Engineer: The target is a septum formation-related domain-containing protein from Actinomycetes, possibly a single domain of it: MTPQRLQTLWWSWASSAAPGQSPVEDATGQYCGDSQPFGVWLVAGTASGTADRHCQVPAALPLAGPAAAQVTKDQNDCAAFLAAAKGEVLLDGKPVQLEKMEPTKITYETEQGSKEGFSCGLWFRANPLSPGQHTLTLRGSSGSFANEVNYDLAVVKL

The starting design is an 83-residue minibinder: VRRFARPFRRQARRFLEFYDSGPSPDELRLARDQFIFTVRQLAERLGVGKLFDLDALERMDPDELHDLFRREDAIDRMADAAR

Co-folded model of the target and the binder:
Amino acid sequence: MTPQRLQTLWWSWASSAAPGQSPVEDATGQYCGDSQPFGVWLVAGTASGTADRHCQVPAALPLAGPAAAQVTKDQNDCAAFLAAAKGEVLLDGKPVQLEKMEPTKITYETEQGSKEGFSCGLWFRANPLSPGQHTLTLRGSSGSFANEVNYDLAVVKL
Amino acid sequence: VRRFARPFRRQARRFLEFYDSGPSPDELRLARDQFIFTVRQLAERLGVGKLFDLDALERMDPDELHDLFRREDAIDRMADAAR
């Protein structure tokens, strides 16, 4: 899956939920499975602060998500966000390599219809997890943006 | 009981679109399994209990599920019946 495709799927997933039910706003993880695209399981940071989430995840699906991500109208704003971005992803307490995604034009779904923008950030991908309990920590910052999400993942055979 | 219909309708239409995009047989089986997983979690969270159509859907292979969902108004009727 290309960086453009992953970022398009993710922003569509994050932006098309009803108010208060987006994966970014989710204080508990109860909405984590809603409207997932097929063939991947997406995870999300928060807009600010810290969240602790519990999520059931199907075993056969690769995981993906951002440590720090932004979509902007102006490409230079996304480049500035990325230049200042820092991130860390821990899977079962171990660092996962982050992929730096340069500003890329995407068209994504929102609750109010289709939008265009430039997407960029620090992203991770992981192979499917074995059934059972796992932990996933997403940390990221850029300028005044900072967030941390701690997932308890219950990985379940399909 | 919370609204089940809109999120079910959305995922069912996404399954049709995914099917029509020409995935491999293995990708399609995984998408079918993922669809059922997601719909069961939604039903449990919303307290709609056991749905007649959900048990039937779980027994369908991807081609059967596609044939069902592409019928005129079938997705909407199923979504509304879950109320």

Where do they meet?

Analyst: The binder's first two helices lie against a site made mostly of loops. Helix 1 runs past target Ser16, Ser35 and Phe38. Helix 2 also meets Phe38, along with target Asp34, Trp41, Leu61, Leu158 and the strand residues Gln56, Pro58 and Val156. All structures and binding effects here come from computation rather than measurement.

Engineer: What does p.Gln11Thr + p.Phe15Trp + p.Leu42Ile do to the binder?

Analyst: Predicted binding is about the same, so the starting design stays. In helix 1, Gln11 rests on target Ser35 and hydrogen-bonds to the Gln36 backbone, whereas threonine only grazes Ser35 and Phe38. Tryptophan at 15 keeps the contact with target Phe38, and either residue at 42 just brushes target Asp34. New contacts from binder Arg6 and Arg14 may offset the lost bond.

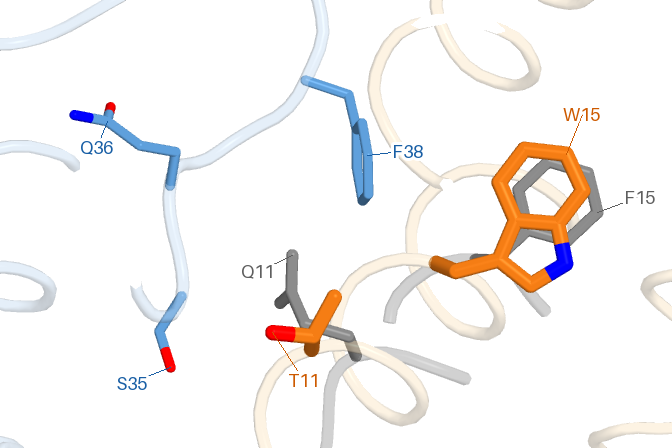
Substitutions p.Gln11Thr + p.Phe15Trp, with old side chains in gray, new ones in orange, and target Ser35, Gln36 and Phe38 in blue. Each close-up shows one of several predicted models, with close polar atoms joined by dashes; the text goes by what most predictions agree on, which may be fewer bonds.

Engineer: What about p.Arg10Glu + p.Arg14Glu + p.Phe35Tyr?

Analyst: This candidate is predicted to impair binding. The arginines' salt bridges to target Glu109 disappear, as do the hydrogen bonds from position 10 to target Ser16. Binder Glu10 bonds to target Ser35 instead, while Glu14 and Tyr35 touch target Phe38. Negative charge near a glutamate may be unfavorable, but the tyrosine could also be responsible.

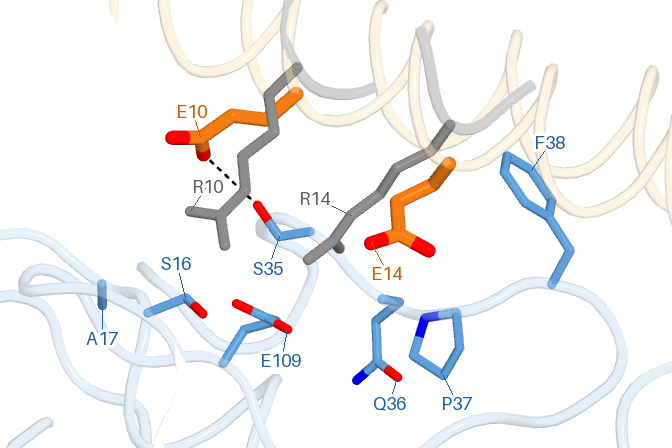
Substitutions p.Arg10Glu + p.Arg14Glu with target Ser16, Ser35, Phe38 and Glu109.

Engineer: And p.Gln41Arg, in helix 2?

Analyst: The modelled interface holds level. Arginine preserves glutamine's hydrogen bond to target Gln56 and also lies against that residue, but the extra contact brings no clear benefit, and the substitution is dropped.

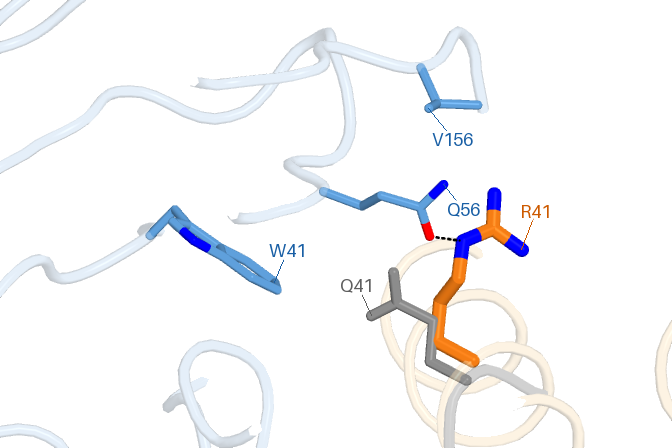
Substitution p.Gln41Arg beside target Trp41, Gln56 and Val156.

Engineer: How does p.Phe15Val fare?

Analyst: The modelled interface deteriorates sharply. Both side chains reach target Phe38 from helix 1, so the contact itself survives. Valine probably covers the ring less fully than phenylalanine does, and its branching next to the backbone suits a helix less well.

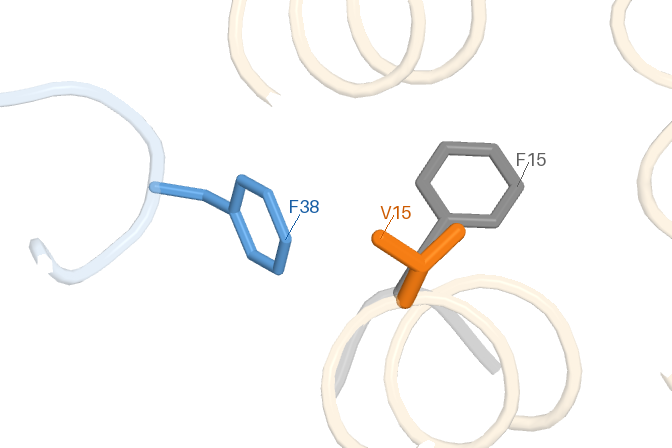
Substitution p.Phe15Val next to target Phe38.

Engineer: What happens with p.Phe15Leu + p.Leu30Ala + p.Arg45Gln?

Analyst: Together they are predicted to impair binding severely. Leucine at 15 still meets target Phe38, but alanine at 30 loses the contact with target Leu61. Glutamine at 45 retains the hydrogen bond to the target Gln30 backbone while giving up arginine's salt bridge to Asp34 and its packing against Gln30 and Tyr31. These losses come together, so their costs cannot be separated.

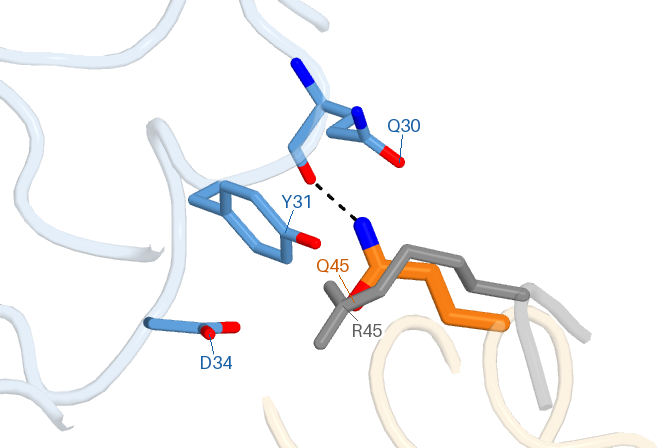
Substitution p.Arg45Gln with target Gln30, Tyr31 and Asp34.

Engineer: And p.Leu30Tyr alone?

Analyst: It is predicted to impair binding. Leucine touches target Leu61, while tyrosine also reaches Ala60 and Leu158 and hydrogen-bonds to the Ala59 backbone. Further along helix 2, however, binder Phe37 loses contact with target Trp41. The larger ring may shift how the helix sits, outweighing its local gains.

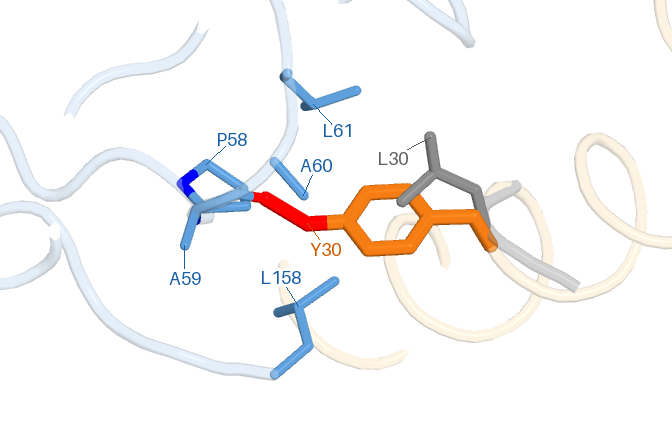
Substitution p.Leu30Tyr among target Ala59, Ala60, Leu61 and Leu158.

Engineer: What does p.Arg10His do?

Analyst: It leaves predicted binding essentially unchanged and is not kept. Histidine hydrogen-bonds to target Ser35, replacing arginine's bonds to Ser16 and its salt bridge to Glu109. That suggests this position can exchange one set of polar partners for another at little cost.

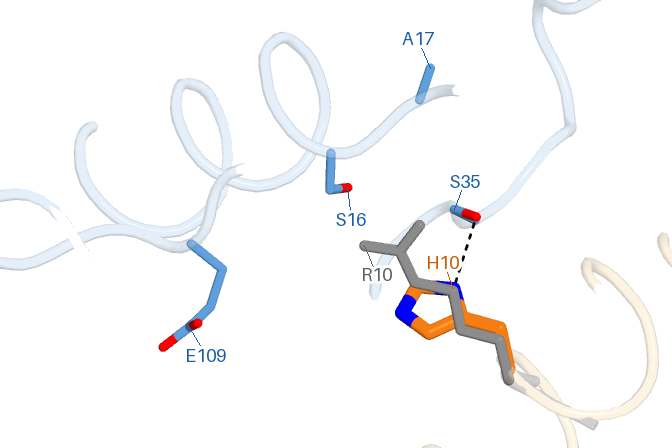
Substitution p.Arg10His near target Ser16, Ser35 and Glu109.

Engineer: How about p.Phe18Leu, in helix 1?

Analyst: This substitution is predicted to improve binding, and the candidate becomes the best design so far. Leucine contacts target Phe38, as phenylalanine does. Elsewhere, binder Thr38 gains contact with target Trp41, and binder Arg14 stops resting on target Ser35. A smaller hydrophobic side chain may let the helices settle more comfortably, though the contacts do not establish that. Leu18 is carried forward.

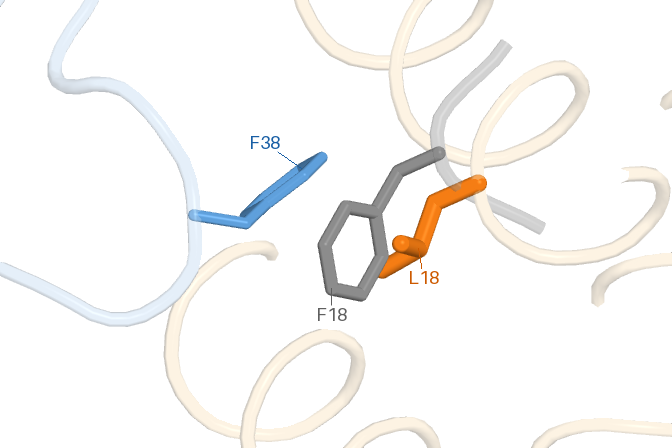
Substitution p.Phe18Leu beside target Phe38.

Engineer: On that background, what about p.Gln34Tyr?

Analyst: The modelled interface deteriorates greatly. From helix 2, glutamine hydrogen-bonds to the target backbone at Pro37, Gly39 and Val40. Tyrosine bonds at Gln36 and Pro37 instead and touches more of the nearby surface, but binder Phe15 loses target Phe38, and binder Leu30 loses target Leu61. An amide, able to donate and accept hydrogen bonds through separate atoms, seems to fit this loop much better than a bulky ring.

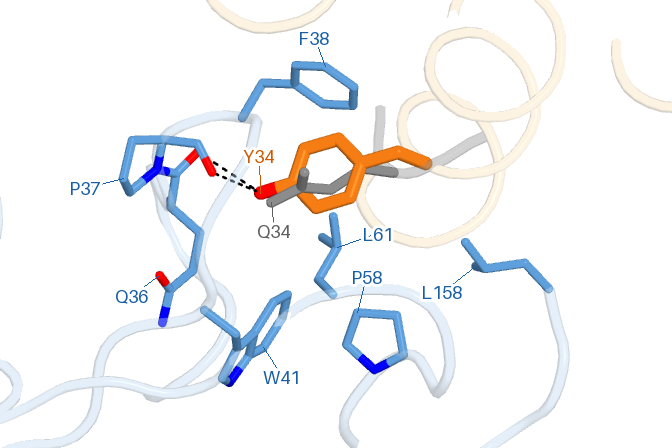
Substitution p.Gln34Tyr among target Gln36, Pro37, Phe38, Trp41 and Leu61.

Engineer: What does p.Phe35Tyr do by itself?

Analyst: It is predicted to impair binding relative to the best design so far. Either ring lies against target Phe38, so the contacts offer no explanation. One possibility is that the added hydroxyl sits in nonpolar surroundings without a partner.

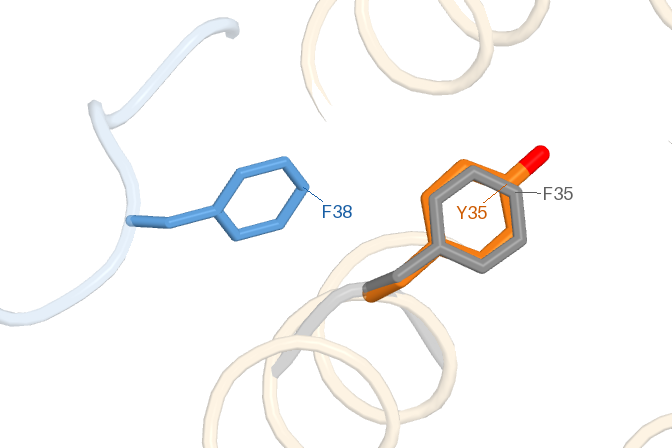
Substitution p.Phe35Tyr with target Phe38.

Engineer: And p.Arg14Gln + p.Leu30Ala + p.Thr38Pro?

Analyst: That combination is predicted to impair binding heavily. Glutamine at 14 preserves the bond to the target Ser35 backbone and the contact with Phe38. Alanine at 30 again loses target Leu61, and position 38 trades target Trp41 for Gly33. Proline lacks a backbone amide hydrogen and could distort helix 2, although its effect is not isolated here.

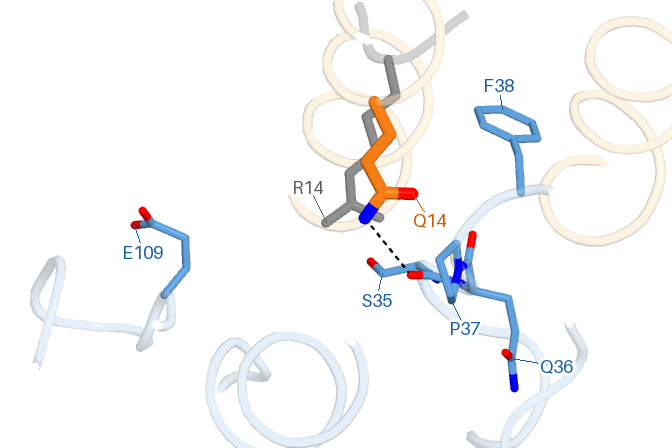
Substitution p.Arg14Gln near target Ser35, Phe38 and Glu109.

Engineer: What comes of p.Asp33Asn?

Analyst: The modelled interface neither improves nor deteriorates appreciably, so aspartate stays. Both of these similarly sized residues lean on target Leu158 from helix 2, which suggests that the negative charge matters little.

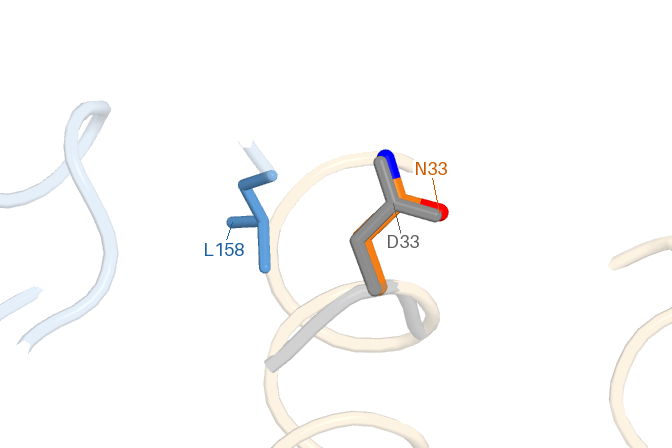
Substitution p.Asp33Asn beside target Leu158.

Engineer: How does p.Phe35Trp compare?

Analyst: With tryptophan, the modelled interface deteriorates. Contact with target Phe38 remains, but binder Arg10 loses its bond to the target Ser16 backbone, and binder Gln34 its bond to the target Val40 backbone. Tyrosine and tryptophan both add bulk and a polar group, so this position appears to prefer a plain phenyl ring.

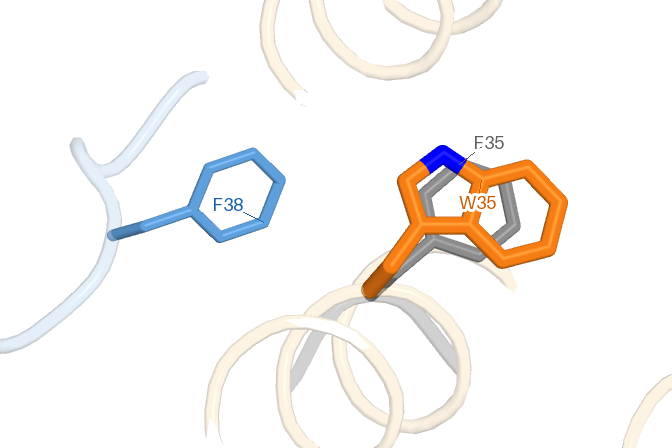
Substitution p.Phe35Trp next to target Phe38.

Engineer: What about p.Val1Ser + p.Arg3Gln + p.Pro7Leu?

Analyst: The modelled interface improves, and all three substitutions enter the best design so far. Arginine at 3 only skims target Gln21 and Tyr31, whereas glutamine hydrogen-bonds to Gln21. Leucine at 7 reaches target Asp34, where proline has no lasting contact. Position 1, in the terminal loop, stays uninvolved, and binder Phe37 loses target Trp41. Removing proline may also steady helix 1, but no single substitution can take the credit.

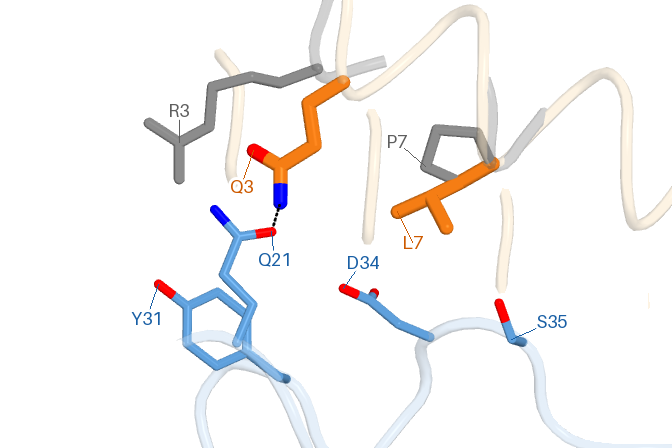
Substitutions p.Arg3Gln + p.Pro7Leu with target Gln21, Tyr31, Asp34 and Ser35.

Engineer: From there, what does p.Arg10Gln + p.Leu30Trp + p.Phe37Tyr do?

Analyst: It is predicted to impair binding greatly. Glutamine at 10 keeps a bond to target Ser35 but loses Ser16. Tryptophan at 30 exchanges target Leu61 for Ala60 and Leu158. Tyrosine at 37 hydrogen-bonds to target Gln56 in place of phenylalanine's packing against Gln56 and Val57. Binder Gln34 and Thr38 also lose target Val40 and Trp41, respectively, so the larger rings may be displacing helix 2.

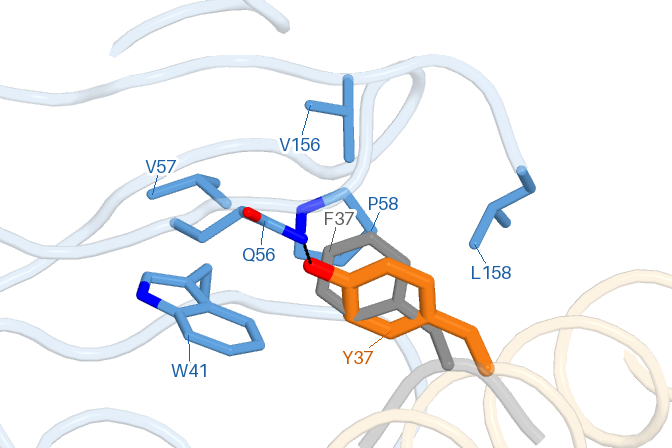
Substitution p.Phe37Tyr among target Gln56, Val57, Pro58, Val156 and Leu158.

Engineer: And p.Leu18Ala + p.Leu42Tyr + p.Arg45Leu?

Analyst: Here the modelled interface deteriorates steeply. Alanine at 18 hardly reaches target Phe38. Tyrosine at 42 makes fuller contact with target Asp34 than leucine does, but position 45 loses its salt bridge to that residue and its bond to the target Gln30 backbone, keeping only packing against Gln30 and Tyr31. Lost hydrophobic cover and lost charge pairing could both contribute.

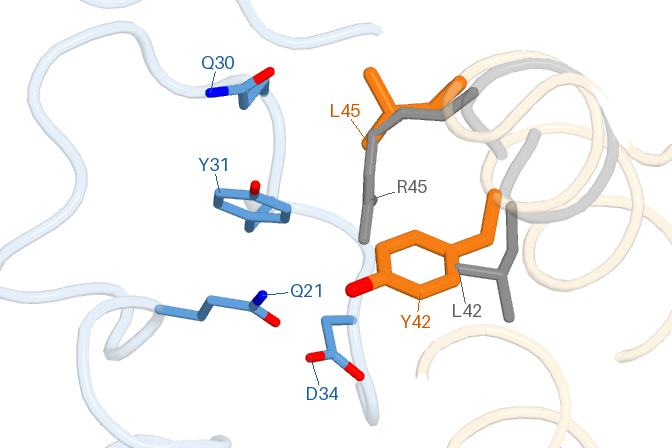
Substitutions p.Leu42Tyr + p.Arg45Leu near target Gln21, Gln30, Tyr31 and Asp34.

Engineer: Which design is best overall?

Analyst: The one carrying p.Val1Ser + p.Arg3Gln + p.Pro7Leu + p.Phe18Leu. It is predicted to bind far better than the starting design, and its interface is modelled with confidence. Its sequence is: SRQFARLFRRQARRFLELYDSGPSPDELRLARDQFIFTVRQLAERLGVGKLFDLDALERMDPDELHDLFRREDAIDRMADAAR

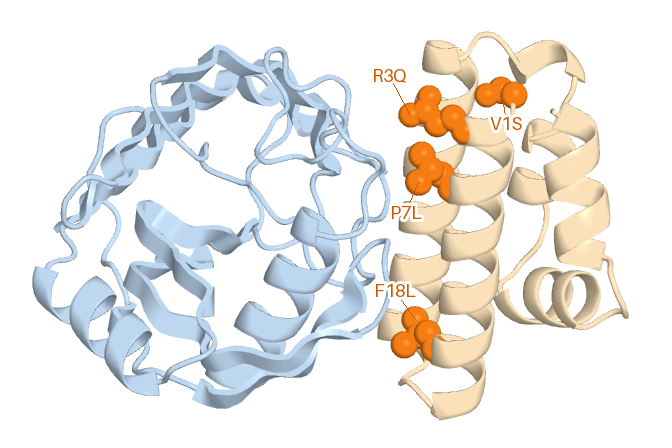
The whole final complex, with the target in pale blue, the binder in pale orange, and side chains that differ from the start as orange spheres.

Engineer: So what does this target want from a binder?

Analyst: The predictions favor a closely fitted hydrophobic cluster around target Phe38: a large aromatic residue at binder position 15, leucine at 18 and phenylalanine at 35, with Ala31 alongside. They favor glutamine at 34 to hydrogen-bond to the target's loop backbone, and leucine at 30 against target Leu61.

Evidence from combined substitutions is less direct. It supports phenylalanine at 37 over the target's strands, arginine at 45 paired with target Asp34, and glutamine at 3 with leucine at 7 to extend the contacts of helix 1. Binder positions 10, 33 and 41 each tolerate another polar side chain.

The predictions argue against valine at 15, tyrosine at 30 or 34, and larger, more polar rings at 35. More tentatively, they also disfavor acidic residues at 10 and 14, alanine at 18 or 30, and proline within the contacting helices.